Substitutions in a nanobody against a TetR family regulator

The target is a TetR family transcriptional regulator from Cryobacterium: MINGRTDSCVEDTSLITLSVLIQVLPESRVESMATPDIAESRGRGRPPTVSVDAVAEIGLGLFLANGFDETTMTNIASAAGIGRKTLFNYFPNKADIVWNRFNRQLEDLTNALEHAPIDIVSTDAVVAAVLSGLHTHPAVLPIMRAEVTLIQAVPSLQSYAYMQGRPWRDAITRFIADREGLDPDDTLPEVLGHGYWHAMFVGFRKWLHSGQSSPLPYVETALRDYSRALQAAFAHEKTQ

The starting nanobody, numbered sequentially like the target: EVQLVESGGGLVQAGGSLRLSCVASGITYGLLFMAWYRQPPGNERDWVATIFNKFADYADSVKGRFTVSRDNAKNTLYLQMNSLEPEDTATYYCWDEIRGIWGQGTLVTVSS

A model of the two together, with the target as the first chain:
């Protein structure tokens, strides 16, 4: 029932408020920590207070049902029960809807890099930080799968992902440069930031095609494969 | 006003099956982002399953035994529970992620 081009797929869109701050925590085996507080429930269907997250989720549903290019900002505003002005305040571009959760993942990556133990090899610290910054609690994997599906299928979203990923790549570039005593403007740290970015997306692509629940083993494998390829290149260069 | 009402709980012997329903009332459109949680006696509420559009995922403890689904024409979320064990004894709640509301719960008791 993934073909969302029927009238039943239109019925899947709804206007609801969603808060990520208290509903999902990234924790692999402690599901109770991701549980929304029952005392914070808004009771029985409060009048619509449309959060940014709820609007994005409605938009994602429409993209899956009707196609990314075929879905307009007017369609999304109508489905979410908000004005077009409000929608554009939330998301200046349609592609921003697919990237709504990325800023929180970037914050977690940055925080993990900042607190990485000084005695860990820099490339191992990067792998650990990337994995810890992914919000892969099982409760959110269905929406993450929707996001990756769209990015993989839509060329303009792939271009947008690269552009939006610059702060992520810069964080890794600067971390490695500092740890290795390099200038972050040098080619090598920049190559490493780009390399880990693309390795992560290879991991997500392999995960999506696997049908397996967790992306973490696939992303980890891709990141570590890049690290090993890099170490082999450095070893060769030293012998030259 | 939107409400979620669970039903289908009850007493069942280990190895048995139950199908829970969560009906959304006071709503004119479908369910997009829904979850099931459960609260075992004397314990905190645990995540069981989530569905977003066509995608679903499950807690490790129920994977392969439980299936979440929905019928948007009826505004109903389902949880099919097979091969039930005493450890599955809990009050089961549906949660609407987009609307931020809980149902009132339905009790499932699995006897050995």
């Amino acid at each position: 029932m993934i073909n969302g081009r029927t009238d039943s797929c239109v019925e899947d869109t709804s206007l609801i408020t969603l808060s990520v701050l208290i509903q999902v925590l990234p924790e692999s085996r402690v599901e109770s920590m991701a549980t929304p507080d029952i005392a914070e429930s808004r009771g029985r269907g409060r009048p619509p207070t449309v959060s940014v997250d709820a609007v994005a989720e409605i938009g994602l549903g429409l993209f899956l049902a009707n196609g990314f290019d075929e879905t307009t900002m007017t369609n999304i505003a109508s489905a979410a029960g908000i004005g077009r002005k409000t929608l554009f305040n939330y998301f200046p571009n349609k592609a921003d809807i697919v990237w709504n959760r990325f800023n929180r993942q970037l914050e977690d990556l940055t925080n993990a890099l900042e607190h990485a133990p000084i005695d860990i090899v820099s490339t191992d610290a990067v792998v650990a930080a990337v994995l810890s910054g992914l919000h892969t609690h099982p409760a959110v994997l269905p929406i993450m799968r929707a996001e990756v599906t769209l990015i993989q299928a839509v060329p303009s979203l792939q271009s947008y992902a690269y552009m939006q990923g610059r702060p992520w790549r810069d964080a890794i570039t600067r971390f490695i440069a500092d740890r290795e005593g390099l200038d972050p403007d040098d080619t090598l740290p920049e190559v490493l930031g780009h390399g880990y970015w693309h390795a992560m997306f290879v991991g997500f692509r392999k995960w999506l095609h696997s049908g397996q629940s967790s992306p973490l083993p696939y992303v980890e494998t891709a990141l570590r494969d890049y690290s090993r390829a890099l170490q082999a290149a450095f070893a060769h260069e030293k012998t030259q | 006003e939107v409400q979620l009402v669970e039903s289908g709980g009850g007493l069942v012997q280990a190895g048995g099956s139950l199908r829970l329903s969560c009906v959304a009332s006071g709503i004119t459109y479908g369910l997009l982002f829904m979850a099931w949680y459960r609260q075992p006696p004397g314990n905190e509420r645990d995540w069981v399953a989530t569905i977003f559009n066509k995608f679903a995922d499950y807690a490790d403890s129920v994977k392969g035994r439980f299936t979440v689904s929905r019928d948007n024409a009826k505004n109903t979320l389902y949880l099919q529970m097979n091969s039930l064990e005493p450890e599955d004894t809990a009050t089961y709640y549906c949660w609407d992620e987009i609307r931020g509301i809980w149902g009132q719960g339905t009790l499932v008791t699995v006897s050995s």

All structures and binding outcomes here are computed predictions, and none comes from an assay.

Problem: Binder Tyr29, in CDR1, has no steady contact with the target. Is Tyr29Arg a favourable change?

Solution: It is predicted to be neutral, so the starting design remains the template, the best design so far. Arg29 finds no lasting partner either. The pose shifts, bringing binder Phe55 against target Leu64 and binder Asp57 into a salt bridge with target Arg145, without a net benefit.

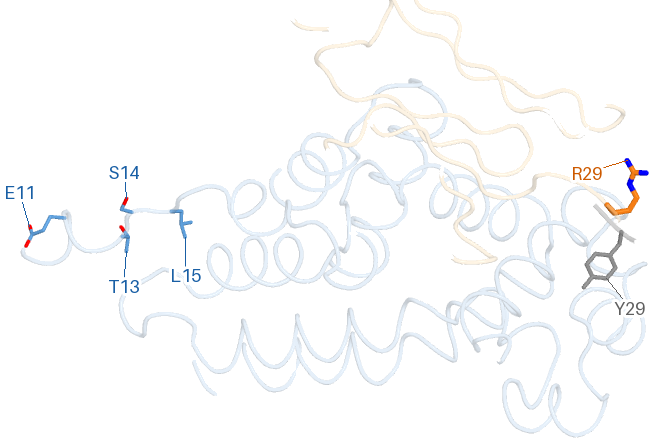
Tyr29Arg, with the old side chain gray, the new one orange, and target Glu11, Thr13, Ser14 and Leu15 blue. Throughout, dashed lines are the polar contacts of just the one model drawn; a bond that most other predictions lack is treated as absent in the text.

Problem: Binder Lys54, in CDR2, also lacks a consistent target contact. What is the net effect of Lys54Pro?

Solution: A net gain in predicted binding, and this variant becomes the template. Pro54 only grazes target Leu64, while binder Asn53 loses its packing there as the pose shifts. The contacts explain little, but proline restricts the backbone and may hold the loop in a useful shape.

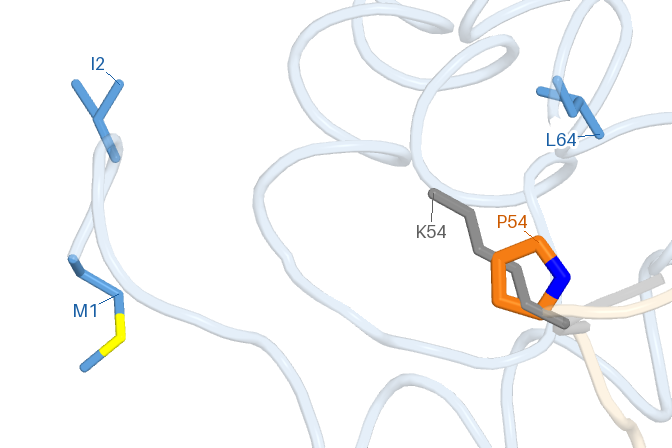
Lys54Pro, with target Met1, Ile2 and Leu64.

Problem: Binder Leu32, in CDR1, rests against target Ile58. Is the nanobody a worse binder after Leu32Glu?

Solution: Yes, it is predicted to bind far worse, and Leu32 stays. The variant cannot be placed reliably on the target. A likely reason is the cost of pulling a charged carboxylate out of water to face a hydrophobic side chain.

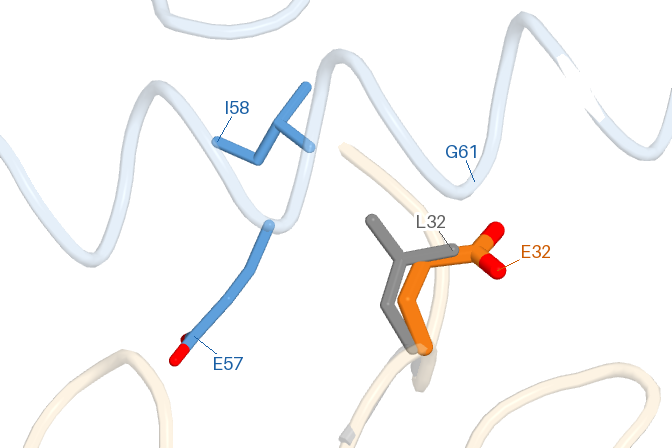
Leu32Glu laid onto the earlier design's pose, with target Glu57, Ile58 and Gly61.

Problem: Leu32Ile replaces the same leucine beside target Ile58 with its isomer. In which direction, if any, does binding move?

Solution: Upward: modelled binding improves, and Ile32 joins the template. It still meets target Ile58, though the pose shifts and binder Lys63 loses its hydrogen bond to target Ser213. Isoleucine branches closer to the backbone, which may fit this hydrophobic spot better.

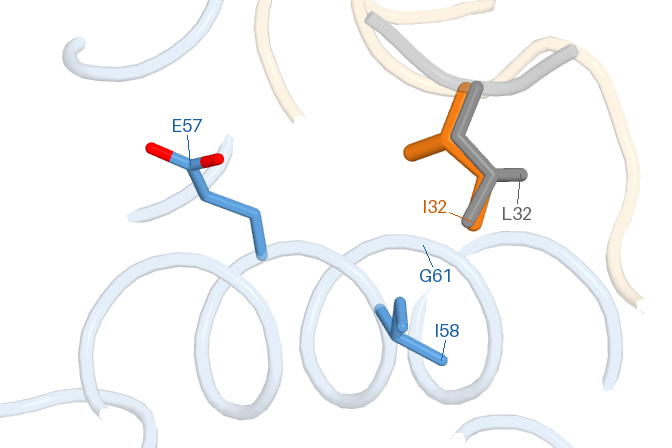
Leu32Ile, with target Glu57, Ile58 and Gly61.

Problem: In the current template, binder Tyr29 lies against target Ile58 and Ala79. How does Tyr29Leu rate as a modification?

Solution: Most likely very harmful, according to the prediction, so Tyr29 is kept. Leu29 touches the same residues, but the pose shifts. Binder Lys63 regains its bond to target Ser213, while binder Glu97 comes close to target Glu57. Repulsion between these glutamates may contribute, and the aromatic ring may matter more now that position 29 is in the interface.

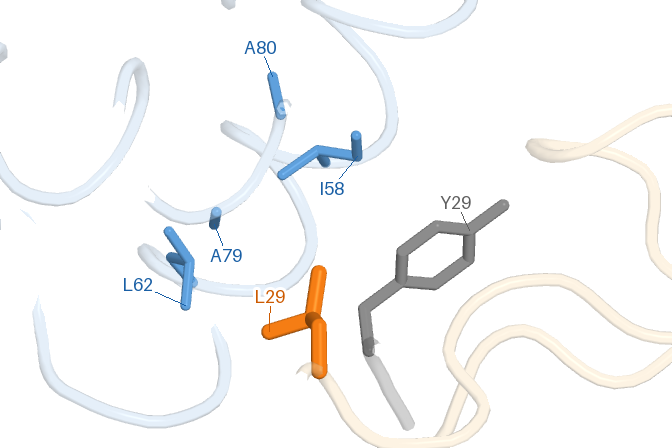
Tyr29Leu, with target Ile58, Leu62, Ala79 and Ala80.

Problem: Binder Asn53, in CDR2, just brushes target Leu64. If Asn53Ser were the only difference from the template, would binding remain the same?

Solution: No, it is expected to decrease, and Asn53 stays. Serine makes similarly faint contact, and the shifted pose adds a backbone hydrogen bond between binder Arg45 and target Thr35. These contacts do not account for the loss.

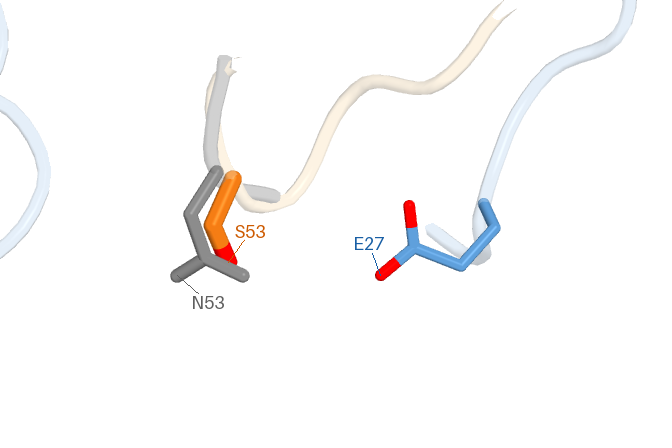
Asn53Ser, with the old binder laid onto the new pose and target Glu27 drawn.

Problem: Binder Pro54 lightly touches target Leu64. Could you say whether Pro54Lys, which restores the original residue, is favourable?

Solution: No, it is computed to be strongly unfavourable, and the template keeps proline. Lys54 has no stable target contact, although binder Asn53 settles back against target Leu64. Both directions of this swap favor proline, which supports the idea that loop shape matters here.

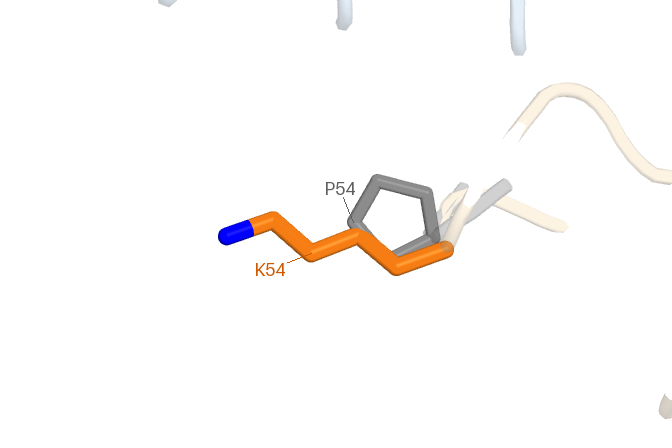
Pro54Lys, with the old binder laid onto the new pose and no target residue near enough to draw.

Problem: Binder Ile32 sits against target Ile58. What is the net effect of altering the template to give Ile32Pro?

Solution: A large net loss in predicted binding, so Ile32 remains. No dependable pose emerges. Proline is nonpolar, but it reaches less far and lacks a backbone NH, so it may distort CDR1 or leave target Ile58 poorly covered.

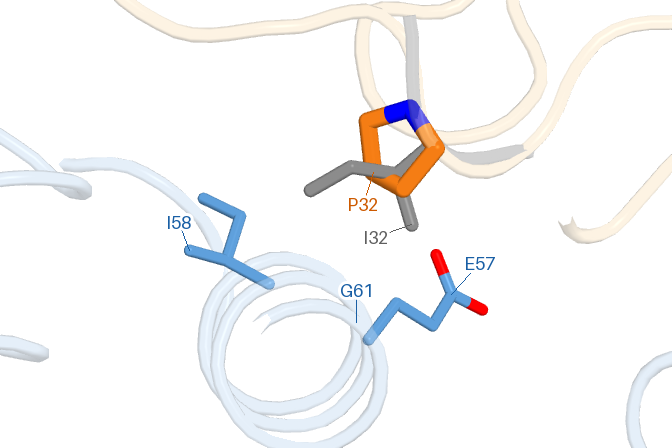
Ile32Pro laid onto the earlier design's pose, with target Glu57, Ile58 and Gly61.

Problem: Binder Asp57, in CDR2, contacts target Pro142 and hydrogen bonds to target Ser213. Does Asp57Glu make a worse binder?

Solution: No, it is predicted to bind better and is carried forward. Binder Glu57 keeps those interactions, adds packing against target Pro138, Leu141 and Ser213, and forms a salt bridge with target Arg145. The extra methylene probably supplies useful reach. As the pose shifts, binder Tyr37 also meets target Met33, and binder Glu97 pairs with target Arg29.

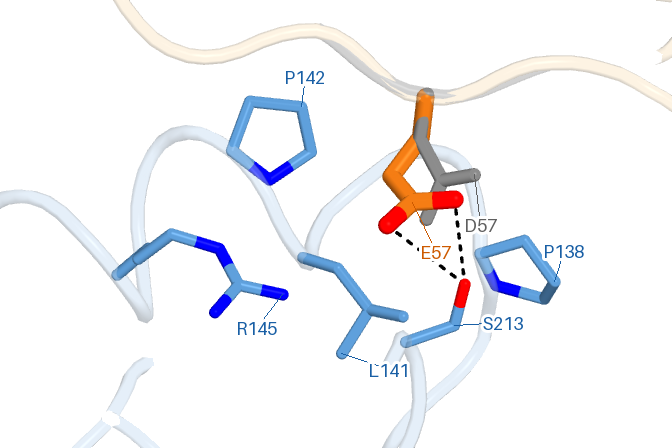
Asp57Glu, with the old binder laid onto the new pose beside target Pro138, Leu141, Pro142, Arg145 and Ser213.

Problem: Glu57Gln puts a neutral amide in place of the binder carboxylate that engages target Arg145 and Ser213. Which way, if at all, does binding change?

Solution: Downward: computed binding deteriorates, and glutamate is retained. Gln57 preserves the packing but loses both the salt bridge and the hydrogen bond. Since the side chains are almost the same size, the carboxylate appears to matter as well as the length.

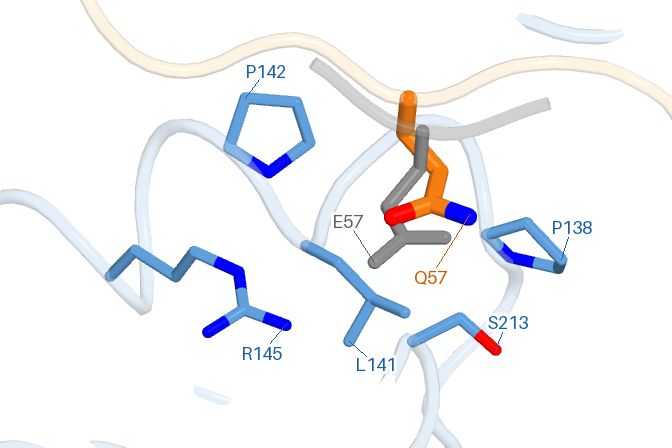
Glu57Gln, with target Pro138, Leu141, Pro142, Arg145 and Ser213.

Problem: Binder Ile98, in CDR3, nestles against Ala54, Glu57 and Ile58 on a target helix. How would you rate Ile98Leu?

Solution: Most likely harmful to predicted binding, so the template is unchanged. Leu98 keeps target Ala54 and Glu57 but loses Ile58, and binder Tyr29 comes away from target Ala79. Isoleucine's branching seems to suit this helix, as it does at binder position 32.

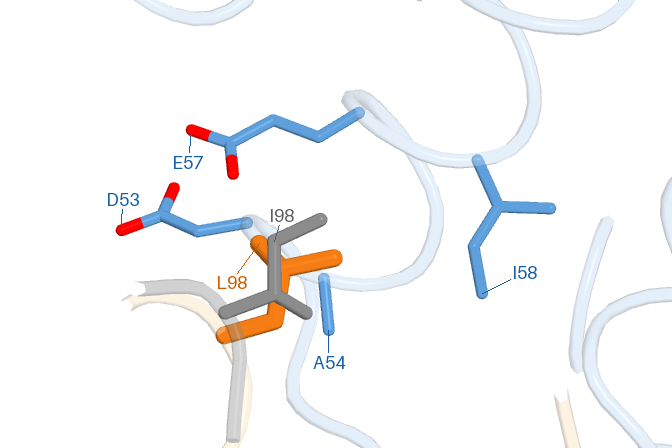
Ile98Leu, with target Asp53, Ala54, Glu57 and Ile58.

Problem: Binder Glu57 lies along target Pro138, Leu141 and Pro142 and bonds with target Arg145 and Ser213. With Glu57Trp as the only difference, would binding stay the same?

Solution: No, it is predicted to fall sharply, and glutamate stays. The variant has no trustworthy placement on the target. Tryptophan removes the charge, as glutamine does, and its bulky ring may also crowd the site.

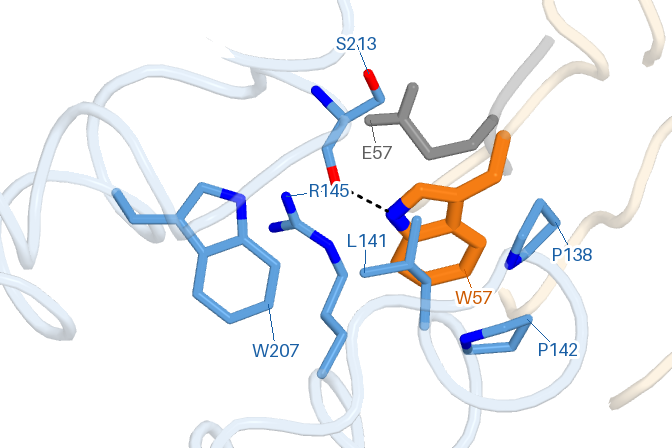
Glu57Trp, with target Pro138, Leu141, Pro142, Arg145, Trp207 and Ser213.

Problem: Binder Phe33, in CDR1, touches target Glu57 and Ile143. Is Phe33Met a favourable substitution?

Solution: No, it is modelled as unfavourable, and Phe33 is kept. Met33 holds only target Ile143. Binder Tyr29 gains target Ala80, but binder Thr50, Phe52 and Glu97 lose their respective contacts with target Ala139, Leu64 and Arg29. The rigid ring may brace the surrounding interface better than a flexible chain.

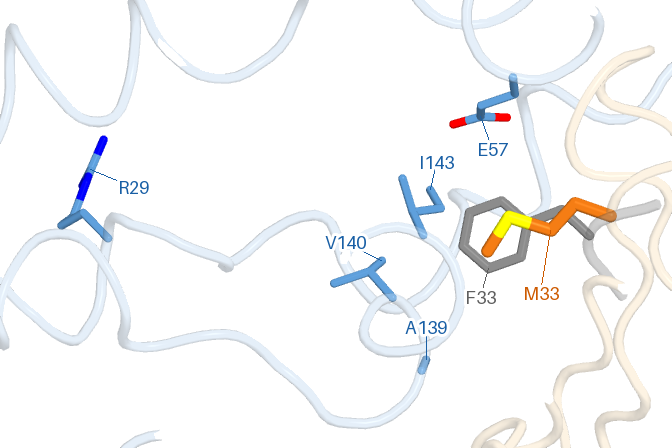
Phe33Met, with target Arg29, Glu57, Ala139, Val140 and Ile143.

Problem: Binder Gly100, in CDR3, makes no persistent target contact. What is the net effect of Gly100Arg?

Solution: A net gain in expected binding, and the variant becomes the template. Arg100 forms a salt bridge with target Glu40, a plausible source of the benefit. Binder Ile32 gains target Gly61, binder Trp47 gains target His137, and binder Tyr37 trades target Met33 for Thr35. The bridge between binder Glu97 and target Arg29 is lost.

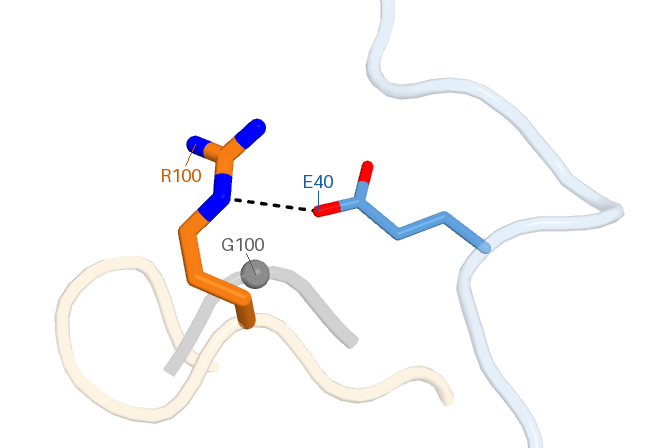
Gly100Arg, with target Glu40.

The best design combines Leu32Ile, Lys54Pro, Asp57Glu and Gly100Arg. It has a confidently modelled interface and is predicted to bind far better than the starting nanobody.

Final sequence: EVQLVESGGGLVQAGGSLRLSCVASGITYGLIFMAWYRQPPGNERDWVATIFNPFAEYADSVKGRFTVSRDNAKNTLYLQMNSLEPEDTATYYCWDEIRRIWGQGTLVTVSS

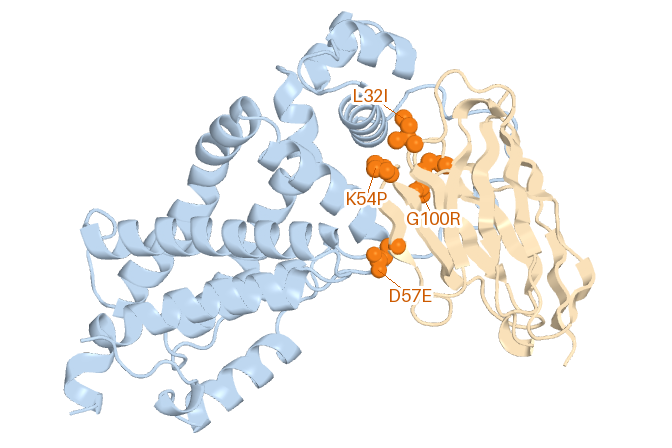
The final complex, with the target pale blue, the binder pale orange and side chains that differ from the start as orange spheres.

Against this target, the predictions favor a closely fitted hydrophobic centre. Binder Tyr29, Ile32 and Ile98 gather around target Ile58, while binder Phe33 and Phe52 span target Glu57 and Ile143, and binder Phe55 covers target Leu64 and Ala146. The framework adds contacts whose importance is untested: binder Trp47 meets target His137 to Ala139, and binder Tyr37, Arg45 and Trp102 line the target stretch from Thr35 to Ser41.

Around that centre, the predictions favor proline at binder position 54 and long charged side chains at 57 and 100. Arginine at 100 complements target Glu40. Glutamate at 57 hydrogen bonds to target Ser213 and can reach target Arg145, although that salt bridge is not seen in the final model.

The changes to avoid in the binder, by the same predictions, are glutamate or proline at 32, glutamine or tryptophan at 57, serine at 53 and a return to lysine at 54. Even leucine at 29 or 98 and methionine at 33 lower modelled binding, so this surface appears to need the shape of each side chain as well as its hydrophobicity.